# Side-chain changes in a minibinder against the head-tail adaptor protein

Target, the head-tail adaptor protein: MTLMFFQSVTRVRAPVTEDRYHNKKRDWGSAQHAQIDGVNVQPAGAPVRSEEGTDDRQTTVTSWVLQTPEGVDLDLLETDRIIFDGMTMEVDGKVARWPDPFGPGVHHAEARLKEID

Starting minibinder: DAFLAELGIMLNSYMMMLERGFRKLAAATGRATIAELRRKIRALIREMIRQVRKLIRKHIRDERARAQGRPRSQ

A model of the two together, with the target as the first chain:
């Protein structure tokens, strides 16, 4: 097994606020930052257009996978953002939790991320 | 290519879980405990193979749909 868990990311979590019309929205200007250590971040494939958002002008790797080691869950909400290596990324879909096949609970967590800028 | 990347990520996850199983087997004492761990490891391998086959079938379906979308204009 050569997968290594020495990387760190910054979790960015925006509070929910209400505007004058009682609409809930996230306040990214007041977002809380937290460091998550001991993870692995890797590209979710070769640089291909199908991994980009809806704008076909983007041709670089924009999709990533964050994984935790054995026995470690991930304090990450699907509405959070991740900063890694200068990239700001959002969670793509759900945070997956792999069941422990040899006991109760979670073996490890996995989040798919896509770059937003 | 996205298929190879997704396959690699899936295999990495199963390998982490298998490594845990083999580590527990290496430390196990008693015939019943060893037999249970062997059964669980075999089940995990079968599940991995099933998921890999499912991913391959999905990839083949996606390639067929792409090819059919283009030749259907004839």
């Amino acid at each position: 097994m050569t997968l290594m868990f020495f990387q760190s990311v910054t979790r960015v979590r925006a509070p929910v606020t209400e505007d004058r019309y009682h609409n809930k929205k996230r306040d990214w200007g007041s977002a809380q930052h937290a460091q998550i250590d001991g993870v692995n971040v890797q590209p979710a494939g070769a640089p291909v257009r199908s991994e980009e958002g809806t704008d076909d002008r983007q041709t670089t790797v924009t999709s990533w996978v964050l994984q935790t080691p054995e026995g470690v869950d991930l304090d990450l909400l699907e509405t959070d953002r991740i900063i890694f290596d200068g990239m700001t990324m959002e969670v793509d879909g759900k945070v997956a939790r792999w069941p422990d096949p040899f006991g109760p609970g979670v073996h490890h967590a996995e989040a798919r991320l896509k770059e937003i800028d | 290519d996205a298929f190879l990347a997704e396959l690699g990520i899936m295999l990495n996850s199963y390998m982490m879980m298998l490594e845990r199983g083999f580590r527990k087997l290496a430390a196990a004492t008693g015939r019943a405990t060893i037999a249970e761990l062997r059964r669980k490891i075999r089940a995990l391998i079968r599940e991995m193979i099933r998921q890999v086959r499912k991913l391959i079938r999905k990839h083949i379906r996606d390639e067929r749909a792409r090819a059919q979308g283009r030749p259907r204009s004839q």

Every structure and binding effect described here was computed rather than measured.

## Helix 1 and the N-terminus

The first design carried G21Y, and the predicted verdict was a severely impaired binder. Gly21, in the binder's first helix, had only grazed the target's Phe102, and with tyrosine there the complex could not be modelled reliably. A large ring may not have fitted where there had been no side chain.

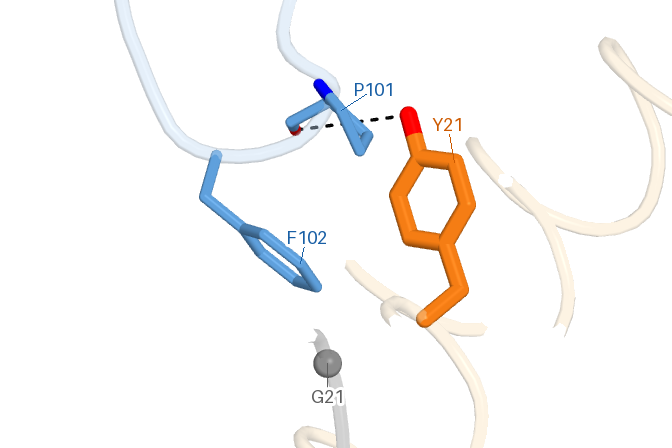
G21Y beside the target's Pro101 and Phe102, with the old residue in gray, the new one in orange and target residues in blue. These views use one predicted model apiece and draw its polar contacts as dashes; the text counts only contacts that most of the models share.

With A5H, recognition of the target was expected to continue essentially unaltered. The binder's Ala5 had made glancing contact with the target's loop residues Ala44 and Gly45, whereas histidine rested against both. The fuller contact brought no evident benefit, and alanine stayed.

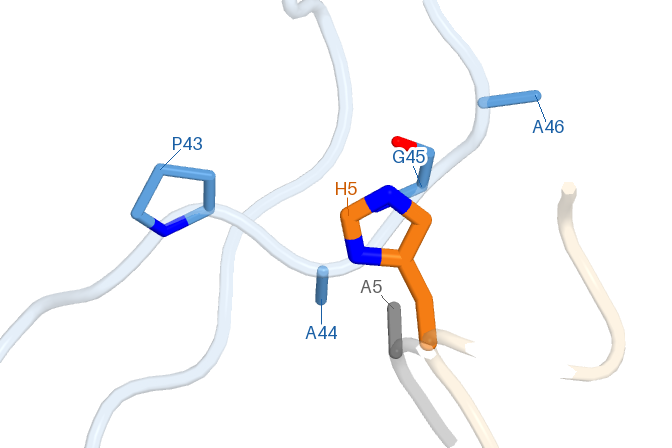
A5H with the target's Pro43, Ala44, Gly45 and Ala46.

D1S was predicted to be strongly favorable. Asp1, at the binder's N-terminus, had brushed the target's Ala46, and serine made no lasting contact at all. Removing a negative charge may have mattered, but the contacts did not explain the gain. This design became the running best.

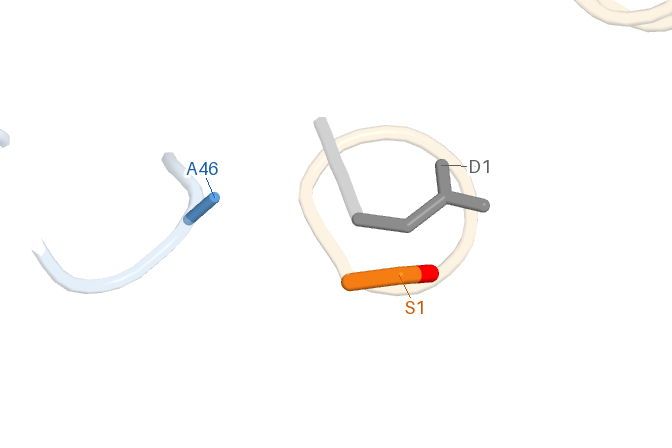
D1S near the target's Ala46.

## Opposite the target's Phe102 and Arg112

The L44F variant was modelled to bind less tightly than the running best. Like leucine, phenylalanine at this position in the binder's second helix lay against the target's Pro101 and Phe102. Elsewhere, however, the binder's Ser13 lost its packing with the target's Trp98 and its hydrogen bond to His108. The larger ring may have shifted how the binder sat, and it was not kept.

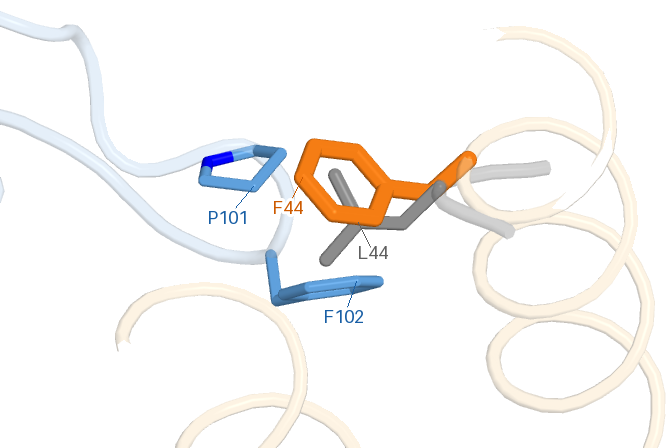
L44F with the target's Pro101 and Phe102.

For E6T, the computed verdict was an impaired binder. The binder's Glu6 had formed a salt bridge with the target's Arg112, while threonine only skimmed that residue and Ala44. Shorter and uncharged, threonine could not replace the ion pair, which probably contributed to the loss. Glutamate was retained.

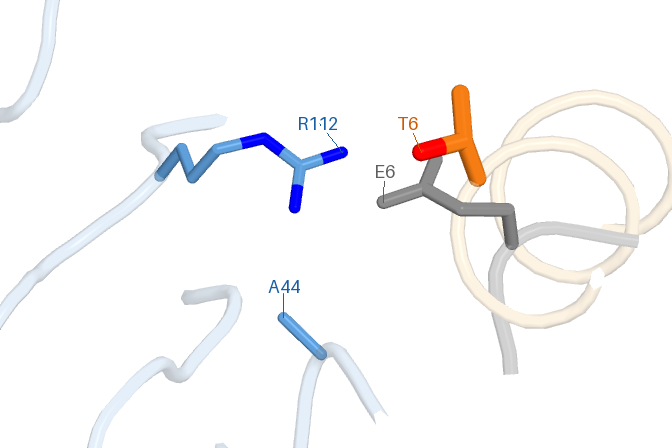
E6T with the target's Ala44 and Arg112.

## The middle and far end of helix 1

With S13Y, recognition was expected to deteriorate sharply. The binder's Ser13 had hydrogen-bonded to the target's Gln67, His108 and Glu110 while nestling against Trp98. Tyrosine gave no dependable binding arrangement and was dropped. It also has a hydroxyl, but holds it at the end of a rigid ring that probably could not fit this polar site.

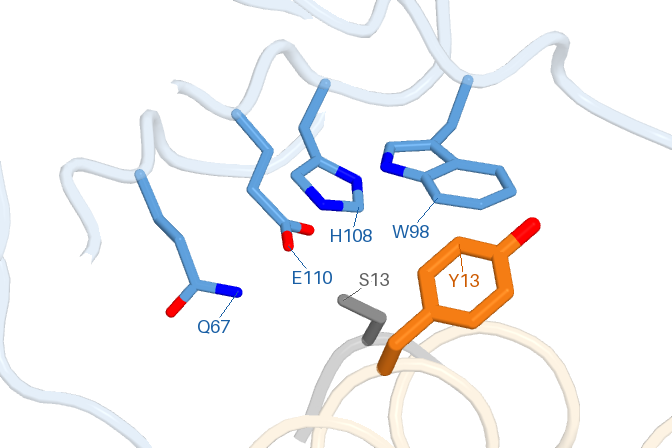
S13Y among the target's Gln67, Trp98, His108 and Glu110.

R23Y was computed to be highly unfavorable. The binder's Arg23 had paired with the target's Glu70, and the tyrosine variant could not be placed on the target with confidence. Loss of the charge pair was a plausible cause, although this design could not separate it from the effect of adding a ring.

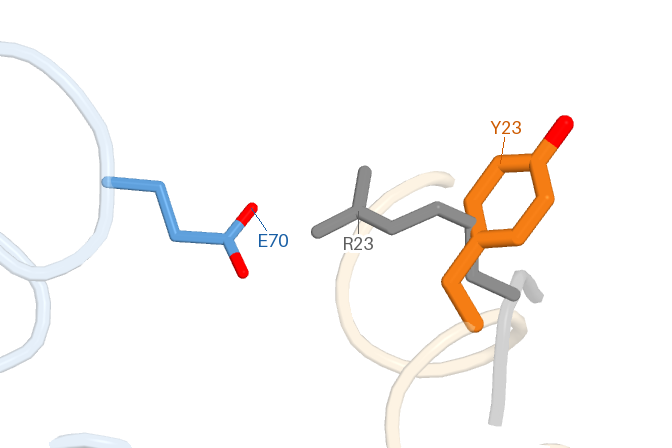
R23Y near the target's Glu70, with the variant laid onto the earlier design's pose.

The L11I variant was predicted to bind far less tightly than the running best. Neither side chain at binder position 11 touched the target consistently, and the only contact change, new packing of the binder's Met16 against the target's His107, did not explain the decline. Isoleucine branches close to the backbone and suits helices less well, so the binder's own fold may have suffered. Leucine stayed.

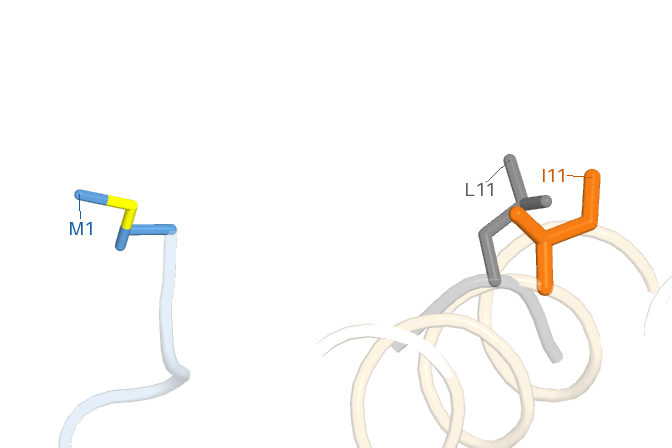
L11I with the target's Met1.

For R23Q, the modelled verdict was a greatly impaired binder. Glutamine gave up the salt bridge to the target's Glu70 and found no stable contact in its place. Since a flexible polar residue and an aromatic one had both fared badly, the positive charge of the binder's Arg23 seemed the likely requirement. The running best still carried only D1S.

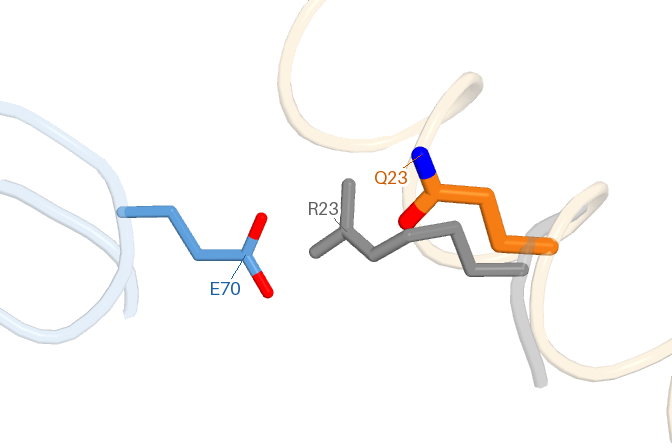
R23Q with the target's Glu70.

With R20T, recognition was predicted to improve. The binder's Arg20 had formed salt bridges with the target's Glu70 and Asp100 and leaned on His107. Threonine instead hydrogen-bonded to Glu70 and His107 and packed against both, as well as Phe102. Farther away, the binder's Asn12 gained a hydrogen bond to the target's Gln67, while the binder's Glu6 lost its bridge to the target's Arg112.

Exposed salt bridges often contribute little because water competes for the charges, so a compact residue making close hydrogen bonds may have suited this spot better. R20T joined D1S in the running best.

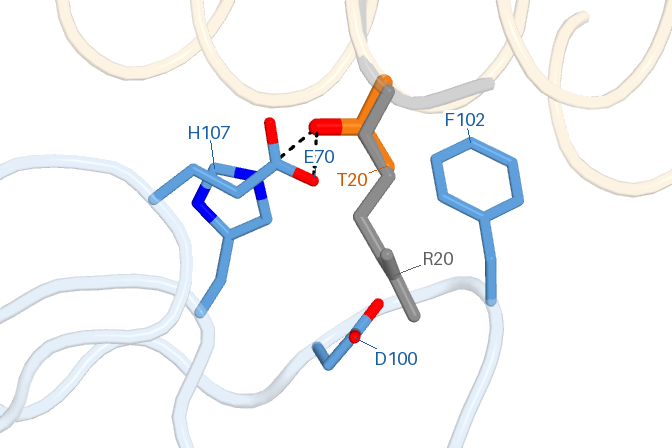
R20T among the target's Glu70, Asp100, Phe102 and His107.

## Across the target's strands

N12Y had no appreciable predicted effect. The binder's Asn12 had touched the target's Leu3 and hydrogen-bonded to Gln67, whereas tyrosine lay against Asn40 and Gln67. The binder's Ala5 and Met16 also picked up contacts with the target's Ala44 and Gln67, respectively, and the salt bridge from the binder's Glu6 returned. Gains and losses apparently cancelled, and asparagine stayed.

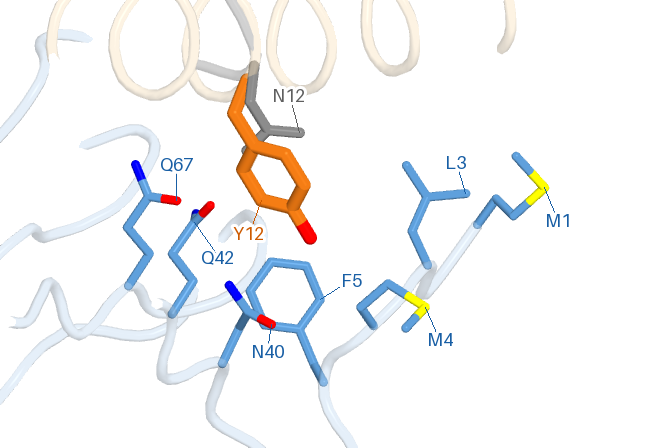
N12Y with nearby target residues, including Leu3, Asn40, Gln42 and Gln67.

The S13N variant was computed to bind about as tightly as the running best. Asparagine preserved serine's hydrogen bonds to the target's His108 and Glu110 and its contact with Trp98, adding a bond to Gln67 and packing against His108. The binder's Glu6 regained its salt bridge, but its Asn12 let go of the target's Gln67. That hydrogen bond had in effect passed between neighbors, perhaps explaining the even result, and the mutation was not kept.

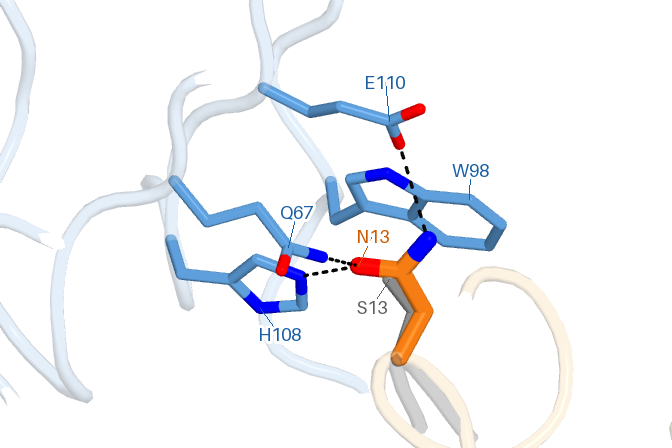
S13N among the target's Gln67, Trp98, His108 and Glu110.

For I9V, the predicted verdict was a roughly equivalent binder. Both side chains at binder position 9 sat against the target's Val65, suggesting that this hydrophobic contact did not need isoleucine's extra carbon. Isoleucine remained.

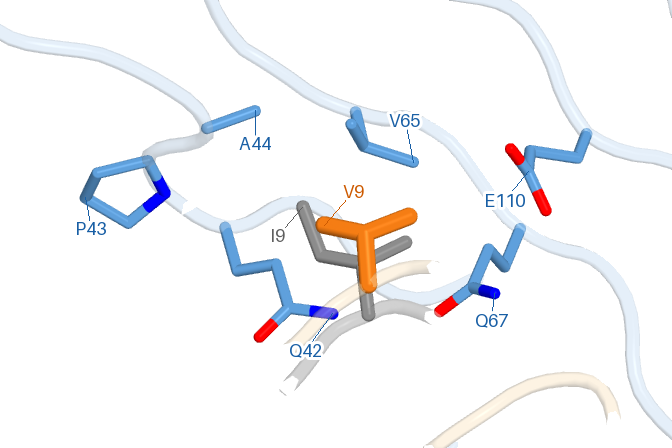
I9V with surrounding target residues, including Gln42, Ala44 and Val65.

With S13R, recognition was expected to improve. Serine's hydrogen bonds to the target's His108 and Glu110 gave way to a salt bridge and packing with Glu110, while contact with Trp98 persisted. The binder's Ala5 settled against the target's Ala44, and the binder's Glu6 again paired with the target's Arg112. In exchange, the binder's Asn12 lost its bond to the target's Gln67, and the binder's Tyr14 and Met17 came away from the target's Trp98.

Unlike tyrosine, arginine is flexible, and it could probably bend into this site to reach the acidic partner. That pairing seemed to outweigh the nearby positive charge of the target's Arg112. S13R was carried forward with D1S and R20T.

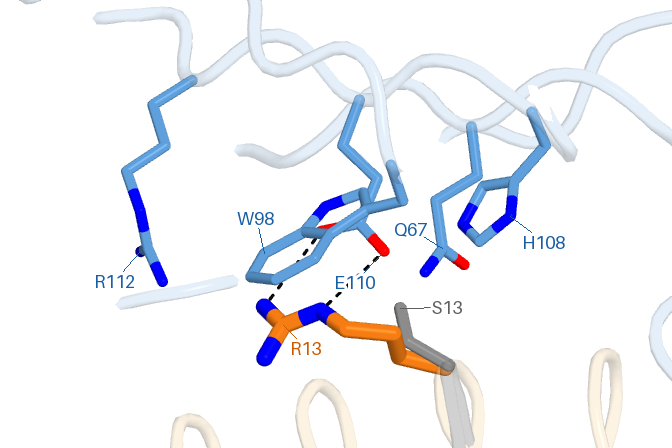
S13R among the target's Gln67, Trp98, His108, Glu110 and Arg112.

## The target's Pro101 loop

M17P was modelled as unfavorable. Proline kept methionine's contacts with the target's Pro101 and His107, but packing was lost between the binder's Arg13 and the target's Glu110, and between the binder's Leu44 and the target's Pro101. Proline cannot donate a backbone hydrogen bond and may have distorted helix 1. Methionine was retained.

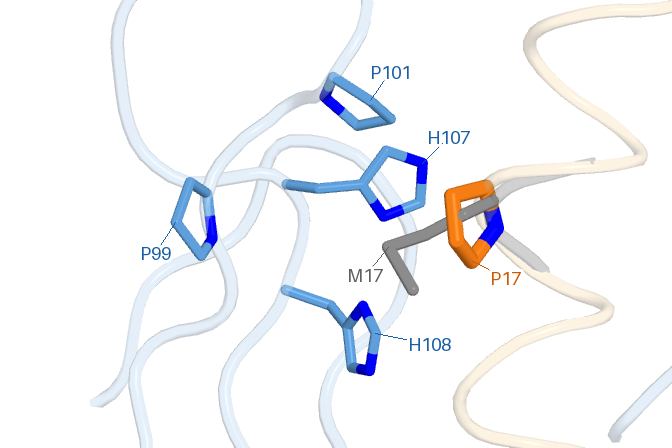
M17P with the target's Pro99, Pro101, His107 and His108.

L44F, now made on the D1S/S13R/R20T background, was predicted to bind about as tightly as the running best. Phenylalanine again met the target's Pro101 and Phe102. The binder's Met16 gained contacts with the target's Pro69 and His107, and the binder's Met17 with the target's His108, while the binder's Thr20 and Lys24 parted from the target's Phe102. The mutation's earlier cost therefore seemed to depend on the surrounding sequence, but it helped in neither setting, and leucine stayed.

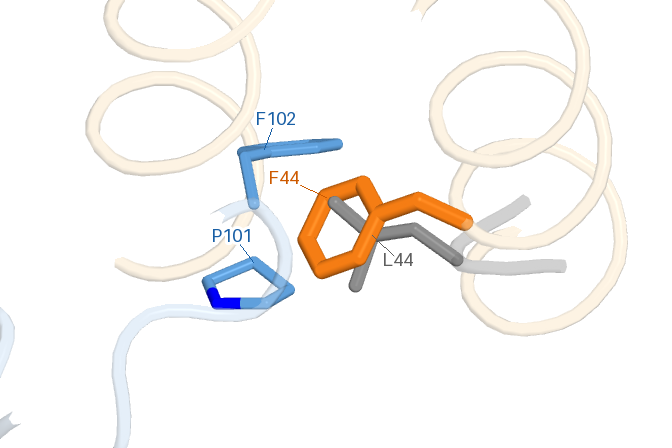
L44F beside the target's Pro101 and Phe102.

## The interface as a whole

The best design overall was D1S/S13R/R20T, with a confidently modelled interface and far better predicted binding than the start.

Its sequence: SAFLAELGIMLNRYMMMLETGFRKLAAATGRATIAELRRKIRALIREMIRQVRKLIRKHIRDERARAQGRPRSQ

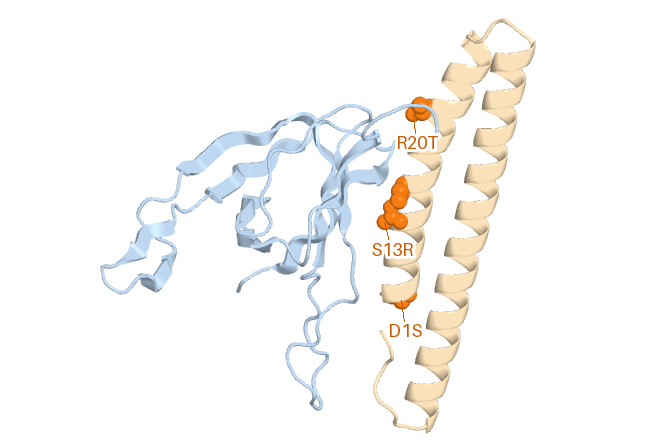
The final complex, with the target in pale blue, the binder in pale orange and the side chains changed by D1S/S13R/R20T as orange spheres.

The predictions favored a first helix with well-placed polar side chains: Arg13 opposite the target's Glu110, Arg23 opposite its Glu70, and a compact Thr20 hydrogen-bonding to its Glu70 and His107. At binder position 6, facing the target's Arg112, they preferred glutamate to threonine, and at position 1 they preferred serine to aspartate.

Hydrophobic contacts carried much of the rest. Either isoleucine or valine at binder position 9 covered the target's Val65. The binder's Met16 lay against the target's Leu3, Phe5 and His108, and the binder's Met17, Ile41 and Leu44 held the target's Pro101–Phe102 loop. The predictions argued against tyrosine at binder positions 13 and 21, losing the charge at 23, isoleucine at 11 and proline at 17, and they gave no reward for larger rings at 5, 12 or 44.